How does an antibody grip a surface where greasy side chains lie among charged ones? The site on this bacterial carrier domain-containing protein mixes both across its helices and loops, so a binder has to cover nonpolar atoms without stranding charges away from water.

The target sequence is: MQRAEIQRQILAILEDLFEFENPGLNDNLRDDHGFDSIDAIELLGEIEKILGFSLTRAEKEKAMTIRTINDILDYIEVVASEHNQ

The starting antibody Fv is: VH: EVQLVESGGGLVQPGGSLRLSCAASGFTLSNYYMNWVRQAPGKGLEWVGEIQTKYKGGTTHYAESVKGRFTISRDDSKNSLYLQMNSLKTEDTAVYYCARVNSDDSDDLFGAMILDPWGQGTTVTVSS VL: DIVMTQTPLSLSVTPGQPASISCKSSQSINFDFVDLFLNWVLQKPGQSPQRLIYEGSNRASGVPDRFSGSGSGTDFTLKISRVEAEDVGVYYCMQLYYPTTFGQGTKLEIK

The predicted pose of the binder on its target:
Amino acid sequence: MQRAEIQRQILAILEDLFEFENPGLNDNLRDDHGFDSIDAIELLGEIEKILGFSLTRAEKEKAMTIRTINDILDYIEVVASEHNQ
Amino acid sequence: EVQLVESGGGLVQPGGSLRLSCAASGFTLSNYYMNWVRQAPGKGLEWVGEIQTKYKGGTTHYAESVKGRFTISRDDSKNSLYLQMNSLKTEDTAVYYCARVNSDDSDDLFGAMILDPWGQGTTVTVSS
Amino acid sequence: DIVMTQTPLSLSVTPGQPASISCKSSQSINFDFVDLFLNWVLQKPGQSPQRLIYEGSNRASGVPDRFSGSGSGTDFTLKISRVEAEDVGVYYCMQLYYPTTFGQGTKLEIK
Repeated sequence: MQRAEIQRQILAILEDLFEFENPGLNDNLRDDHGFDSIDAIELLGEIEKILGFSLTRAEKEKAMTIRTINDILDYIEVVASEHNQ
Repeated sequence: EVQLVESGGGLVQPGGSLRLSCAASGFTLSNYYMNWVRQAPGKGLEWVGEIQTKYKGGTTHYAESVKGRFTISRDDSKNSLYLQMNSLKTEDTAVYYCARVNSDDSDDLFGAMILDPWGQGTTVTVSS
Repeated sequence: DIVMTQTPLSLSVTPGQPASISCKSSQSINFDFVDLFLNWVLQKPGQSPQRLIYEGSNRASGVPDRFSGSGSGTDFTLKISRVEAEDVGVYYCMQLYYPTTFGQGTKLEIK
């Protein structure tokens, strides 16, 4: 899946489900949009839908470093790559 | 200093109404989930409801025991939280606390959720 | 709703002895590797509740190291390695996932 398509889907999710206003790729999820731990759990569920598979514990642990919308895109690319190995 | 102070408690008859206030200092109240928690005499703690951050449109949720009778609101210009209590029953007799949902010092996406601080409480007595 | 069940509901302890309080949730409240929502609070006589343990095992600032929390998923324990007179009060476990719920409380007394 191309990064541009991942970006389109993630921005749509953030705007529609999490009610983000004018999300920028370098916005901090918590500081700029009030994202909390419940939102983070829901986001991982939406990421599983994009990827078409369930995340392992190790893959979920890597999500702890996500801070920005770009970090979400980077996360998805890394997990998709590692899953094919 | 981060602080919460409740006020507005008192004696009211069944079927009456009362409005509680919770004044916040040392932080911007609308940036946090805020909770109302109550404690009936000699009983444990019971969640009453929450109001979510301004980033979530100030959405409110309530315990089933108070839904439709109690309304949580806030006034950002006064940095204050309110609990409007209508159709009061004797079982609503309790000390009412406001409490802030805070996070730990981590900037992790999955930060811990903590109730801190708590106010000192205000007493509501519903009696004939 | 997630039901939090504490045992025992009352505990009488000789000063200097250990104490242990169990809390069980009706469903798992962890996110695989962390218990983001599990808290312990203490209500001392005549006071409002105060934070004690968060994330199941982390001591809040100012909490003595004789307090420890452990467990995960549905089974959690608060331990006091050596009870002191200042530890008297009611201990509640609670979870902050919607809707917030509390255990029944455990009253700790000195005998």

Every structure and effect on binding here is computed, not measured. Numbering runs sequentially along each chain. Antibody residues carry VH or VL, and unprefixed residues belong to the target. Each mutant is built on, and compared with, the best design so far, called the incumbent.

VH L109 rests against F35, A40 and I66, and VH F110 against A40, I41, L44, A63 and M64. Does a mutant with VH L109V and VH F110Y bind less well than the starting design? Yes, it is predicted to, and it is dropped. No reliable pose emerges, so the contacts cannot say whether the shorter valine or the added hydroxyl is responsible.

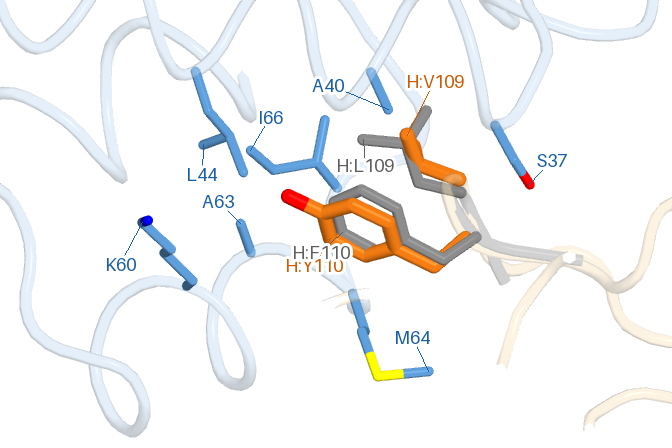
VH L109V and VH F110Y near A40, L44, M64 and I66, with old side chains gray, new ones orange and target residues blue. These views use one predicted model apiece and draw its polar contacts as dashes; only those that persist from model to model count as bonds in the text.

Does pairing VH F110T with VL Y97L sacrifice binding strength? The phenylalanine covers the patch around A40 and M64, while the tyrosine touches I38. Yes, a great deal of predicted strength is lost. The mutant cannot be placed with confidence, though removing both aromatic rings plausibly leaves nonpolar surface poorly covered.

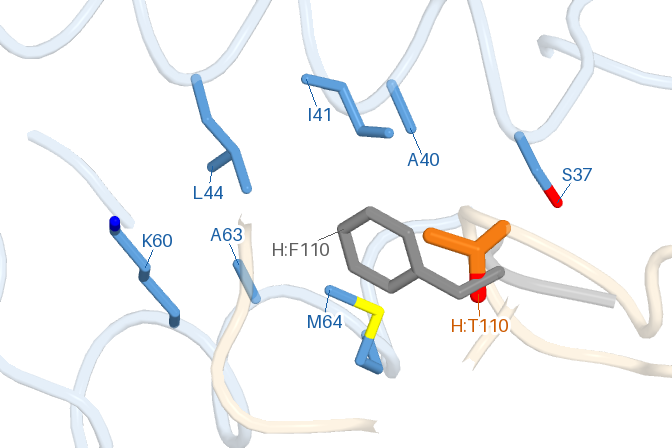
VH F110T beside A40, I41, L44 and M64.

VH Y55 lies against H33 and G34, and VH K56 forms salt bridges with D36 and D39. What do VH Y55N and VH K56Y do to the strength of the complex? They weaken it sharply in the prediction. Losing the positive charge beside those aspartates is a reasonable suspect, but there is no trustworthy pose, and neither mutation is tested alone.

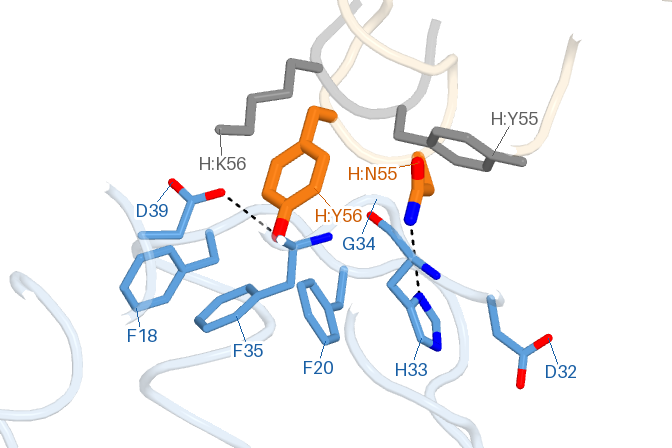
VH Y55N and VH K56Y near H33, G34 and D39.

VH D107 has a backbone hydrogen bond with R67, and VH L109 meets F35, A40 and I66. Does the VH D107Y, VH L109N mutant bind less well than the incumbent? Yes, its computed binding is weaker. The tyrosine finds no lasting partner and the asparagine only grazes R30. VH F110 shifts from L44 toward L29, F35 and I66, perhaps filling in for the leucine, and VL D32 loses its salt bridge to K60.

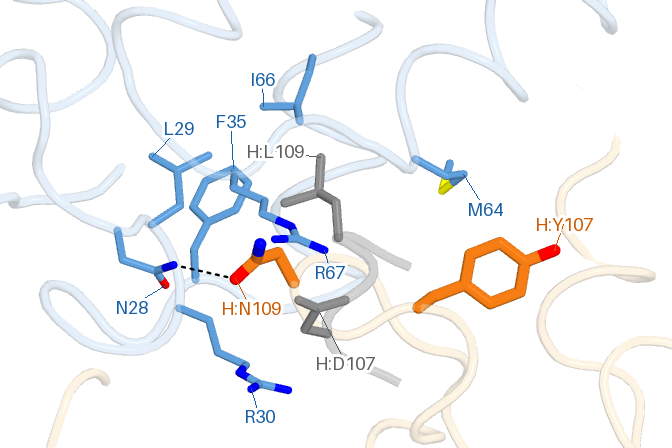
VH D107Y and VH L109N near R30, F35, I66 and R67.

Does VH L109N cost strength when paired with VL F33K? Along with the leucine at F35, A40 and I66, this replaces a ring lying on K60, E61 and M64. Yes, predicted strength falls. The asparagine touches F35 and hydrogen-bonds to the backbone of S37 and I66, while the lysine merely brushes R57 and M64. The new polar bonds apparently do not repay the lost packing.

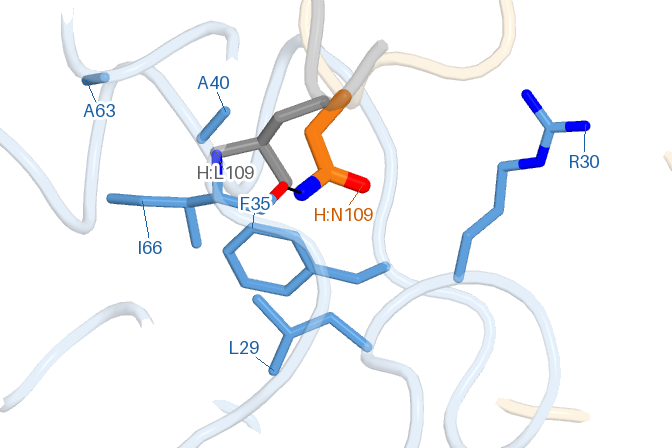
VH L109N among F35, A40 and I66.

VH Y55 contacts H33 and G34, and VL F31 contacts I41. What do VH Y55L and VL F31K do to the complex? They are predicted to strengthen it, and this mutant becomes the incumbent. The leucine keeps the tyrosine's partners and adds D32. The lysine has no stable contact, but VL N30 takes over at I41, while VH K56 reaches G34 and VH L109 reaches L29. The loops may be settling more snugly, though neither mutation can claim the credit alone.

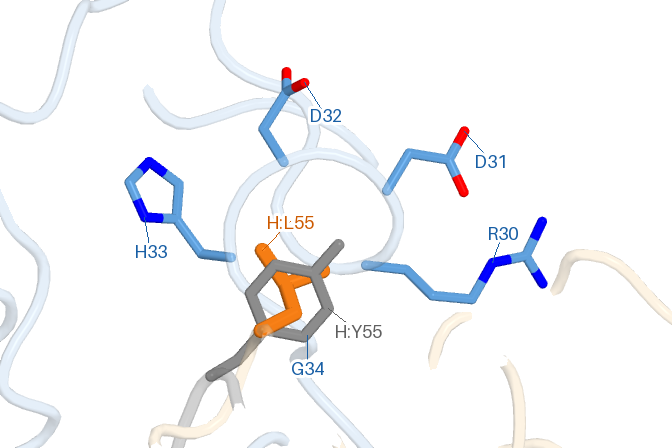
VH Y55L beside D32, H33 and G34.

Does a mutant with VH D107T and VH F110Y bind less well than this new incumbent? The aspartate has its backbone bond with R67, and the phenylalanine spans A40, I41, L44, A63 and M64. No, it is expected to bind about as well, and the incumbent stays. Threonine hydrogen-bonds with R30 and R67, while tyrosine keeps much of the packing and bonds to the K60 backbone. A hydroxyl seems tolerable here when it finds a partner.

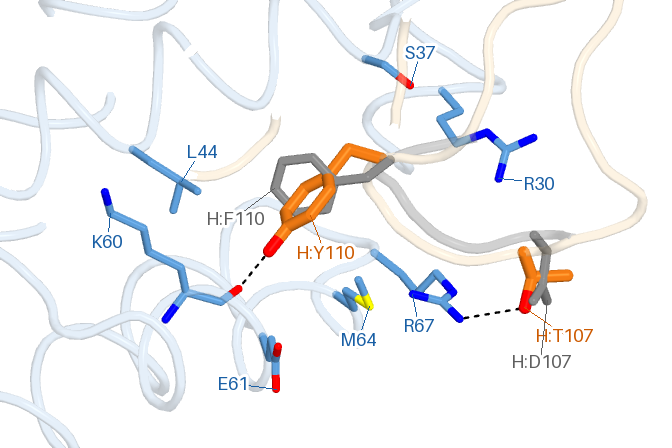
VH D107T and VH F110Y near R30, K60, M64 and R67.

Neither VL G56 nor VL P99 is in steady contact with the target. Do VL G56V and VL P99K sacrifice strength? No, modelled strength is preserved, but without a gain they are not kept. The new side chains also make no lasting contact, which probably explains why such large chemical changes matter so little.

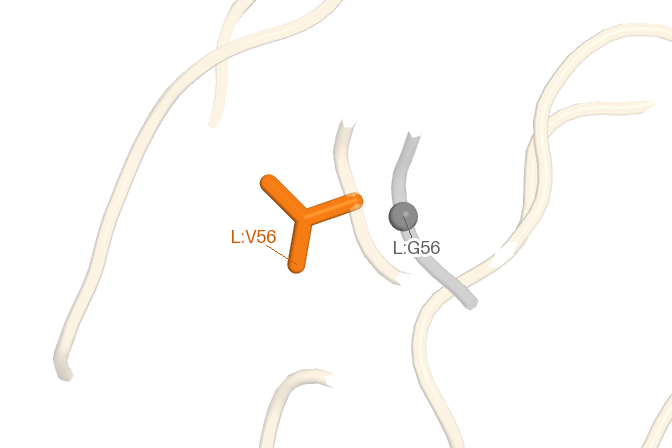
VL G56V, with no target residue near enough to draw.

VH L109 now nestles among L29, F35, A40 and I66, whereas VL Y98 hardly reaches I38. What do VH L109I and VL Y98R do to binding? They strengthen it in the model, and both are carried forward. Isoleucine keeps the same neighbors, and arginine forms a salt bridge with E42. That charge pair is an appealing explanation, although a better fit of the isoleucine could also contribute.

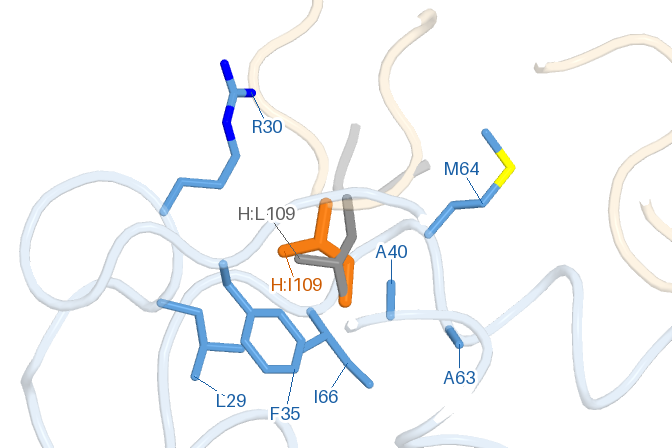
VH L109I among L29, F35, A40 and I66.

VH D107 now has backbone hydrogen bonds with R30 and R67 and a salt bridge to R67, while VL F37 covers S37, I38 and I41. Does the VH D107I, VL F37Q mutant bind less well? Yes, by prediction it does. Isoleucine keeps the backbone bond with R67 and leans on it, but cannot pair with its charge. Glutamine only hydrogen-bonds to S37. Either the missing charge or the missing ring could account for the decline.

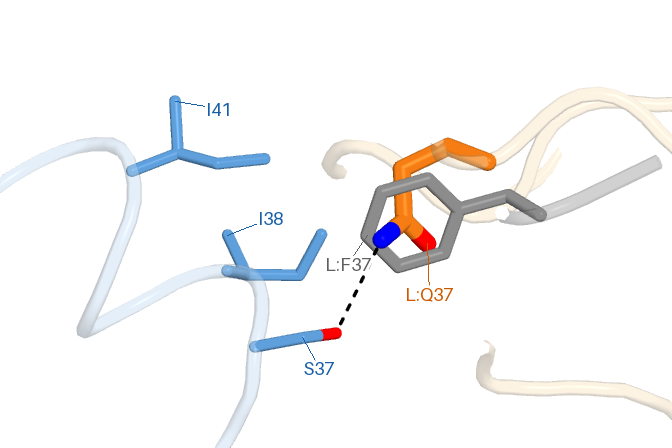
VL F37Q beside S37, I38 and I41.

Is strength given up with VH D107L and VL F33N? These replace the same partner of R30 and R67 and a ring now resting on L44 and M64. Yes, computed binding weakens. Leucine retains just the backbone bond with R67, asparagine moves to I41, and the bridge from VL R98 to E42 disappears. Again, charge pairing and nonpolar cover are lost together, and both may matter.

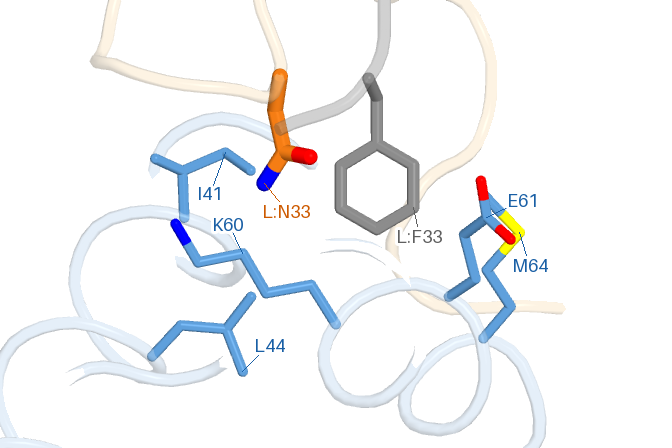
VL F33N near I41, L44 and M64.

VH L55 sits on D32, H33 and G34, and VH D108 touches M64. How do VH L55Q and VH D108Y affect the strength of the complex? They are predicted to weaken it. Glutamine still touches H33 and bonds to the backbone of D32 and G34. Tyrosine lies against T65 and R67 and makes a backbone bond with R30, while VH D107 loses its backbone bond with R67. With further polar contacts appearing nearby, the contacts do not readily explain the loss.

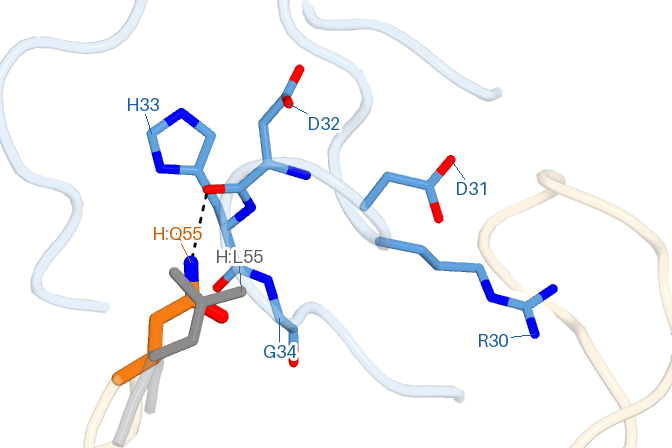
VH L55Q beside D32, H33 and G34.

VH F110 spans A40, I41, L44, A63 and M64, and VH M113 touches I38. Does a mutant with VH F110I and VH M113H bind less well than the incumbent? Yes, the model has it binding less well. Isoleucine no longer reaches L44 or A63, histidine contacts S37 and I38, and VH S106 loses its backbone bond with R30. Isoleucine's branching near the backbone may fit poorly, or the more polar histidine may suit I38 less.

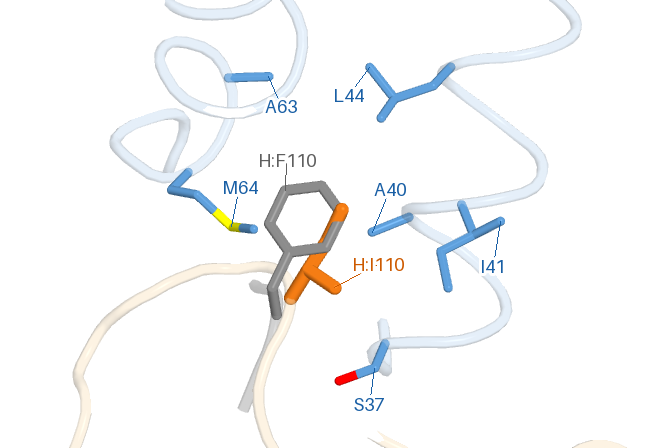
VH F110I near A40, I41, L44, A63 and M64.

Does VH F110L, at that same patch, sacrifice strength when joined by VL L96N, where leucine only skims I38? No, predicted strength holds about level, and the incumbent remains. Asparagine likewise skims I38, while VH L110 packs against A40 alone. A new salt bridge from VH D108 to R67 may offset the reduced packing, and the ring appears not to be indispensable.

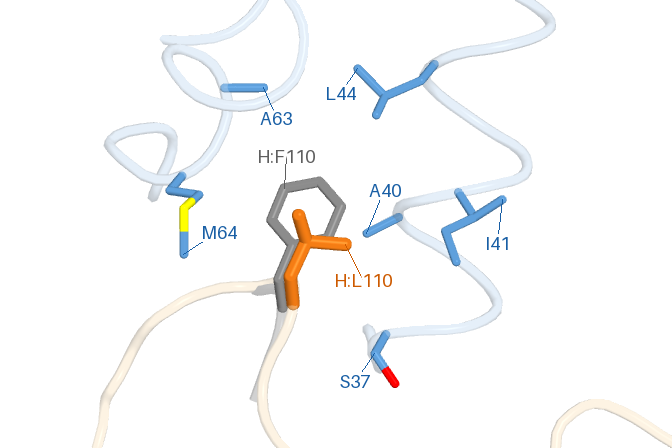
VH F110L near A40, I41, L44 and M64.

VH Q52 has no stable target contact, and VH G111 makes a backbone hydrogen bond with S37. What do VH Q52K and VH G111Y do to the complex? They strengthen the computed binding, and both join the incumbent. Tyrosine preserves the backbone bond and lays its side chain against R30, D36 and S37, while lysine just reaches D36. The added packing seems the likelier cause, though a positive charge near the aspartate may help.

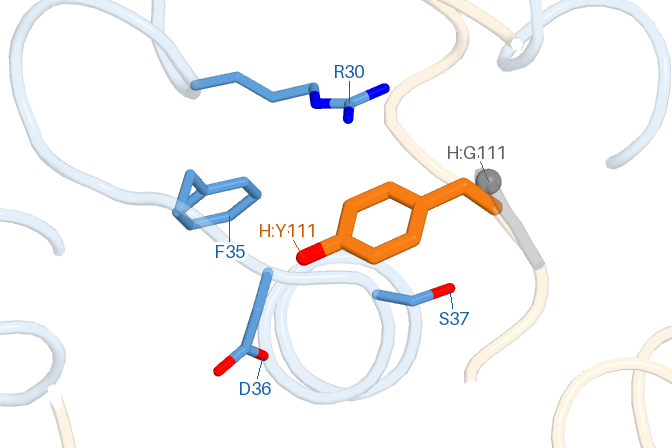
VH G111Y beside R30, D36 and S37.

VH Y111 now covers R30, D36 and S37, and VH D107 holds R67 by a backbone bond and a salt bridge. Does the VH D107Q, VH Y111R mutant bind less well? Yes, weaker binding is predicted. The backbone bonds survive at both positions, but glutamine gives up the salt bridge, which passes to VH D108. The new arginine presses against R30, so repulsion between like charges is a likely contributor.

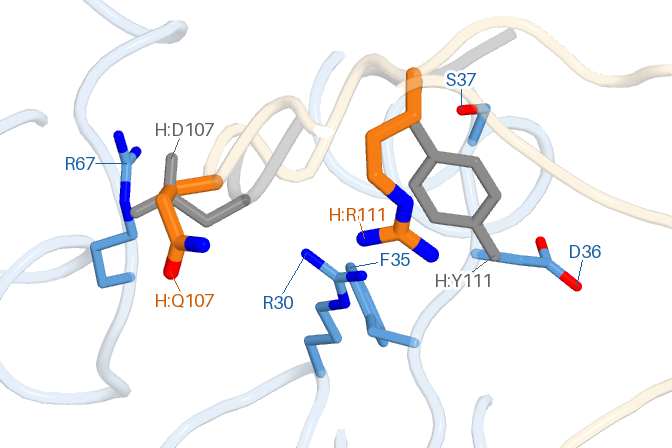
VH D107Q and VH Y111R near R30, D36, S37 and R67.

VH D108 touches M64 and has a backbone bond with R30, while VL N30 touches I41. Do VH D108G and VL N30Q cost binding strength? No, it is expected to stay about the same, so the incumbent is unchanged. Glycine keeps the backbone bond, which needs no side chain, and glutamine makes no lasting contact. New contacts from VH I109 to F35 and the I66 backbone may make up the difference.

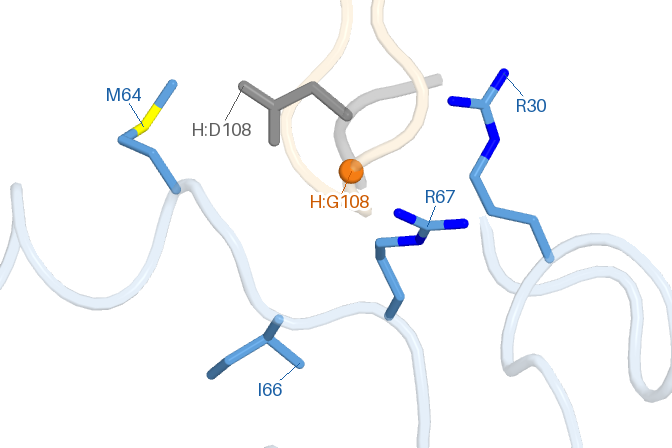
VH D108G near R30, M64 and R67.

VH I109 meets L29, R30, A40 and I66, and VL D32 forms salt bridges with R57 and K60. What do VH I109Y and VL D32R do to the strength of the complex? They weaken it greatly in the prediction. Tyrosine retains only A40 and I66, arginine puts positive charge beside K60, and VH D107 loses its salt bridge. Turning attraction into repulsion probably hurts, and the bulky ring may add to the damage.

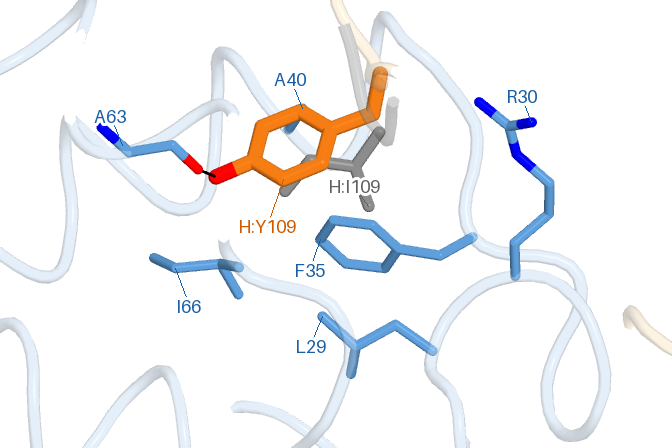
VH I109Y among L29, R30, A40 and I66.

The best design overall carries VH Q52K, VH Y55L, VH L109I, VH G111Y, VL F31K and VL Y98R. Its interface is modelled with confidence, and it is predicted to bind far better than the start.

Its sequence is: VH: EVQLVESGGGLVQPGGSLRLSCAASGFTLSNYYMNWVRQAPGKGLEWVGEIKTKLKGGTTHYAESVKGRFTISRDDSKNSLYLQMNSLKTEDTAVYYCARVNSDDSDDIFYAMILDPWGQGTTVTVSS VL: DIVMTQTPLSLSVTPGQPASISCKSSQSINKDFVDLFLNWVLQKPGQSPQRLIYEGSNRASGVPDRFSGSGSGTDFTLKISRVEAEDVGVYYCMQLYRPTTFGQGTKLEIK

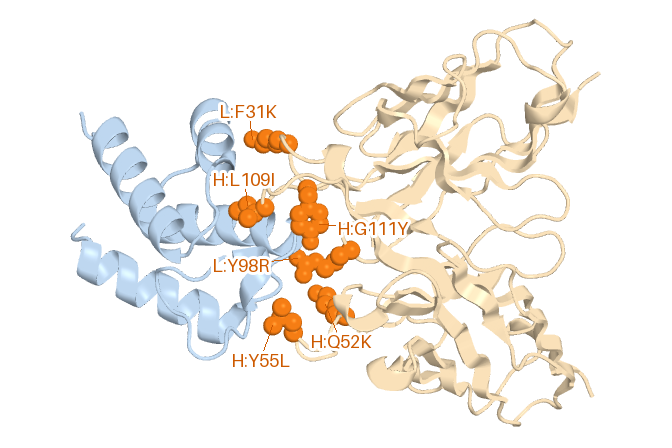
The final complex, with the target pale blue, the binder pale orange and side chains that differ from the start as orange spheres.

The predictions favor a nonpolar center supplied by the third VH loop. Isoleucine or leucine suits VH 109, against L29, A40 and I66. Phenylalanine suits VH 110, across A40, I41, L44 and M64, though tyrosine and leucine can be tolerated. Around them, the favored design has tyrosine at VH 111, leucine at VH 55, and aromatic rings at VL 33, VL 37 and VL 97 covering I38, I41 and M64.

At the rim, the predictions favor complementary charges: VH K56 for D39, VL R98 for E42, VL D32 for R57 and K60, and VH D107 for R67, where a hydrogen-bonding threonine also seems acceptable. Because the mutations come in pairs, each preference is an inference. On that evidence, avoid shrinking VH 109 or making it polar or bulky, putting threonine or isoleucine at VH 110, trading the rings at VL 33 and VL 37 for polar side chains, and placing positive charge next to R30 or K60.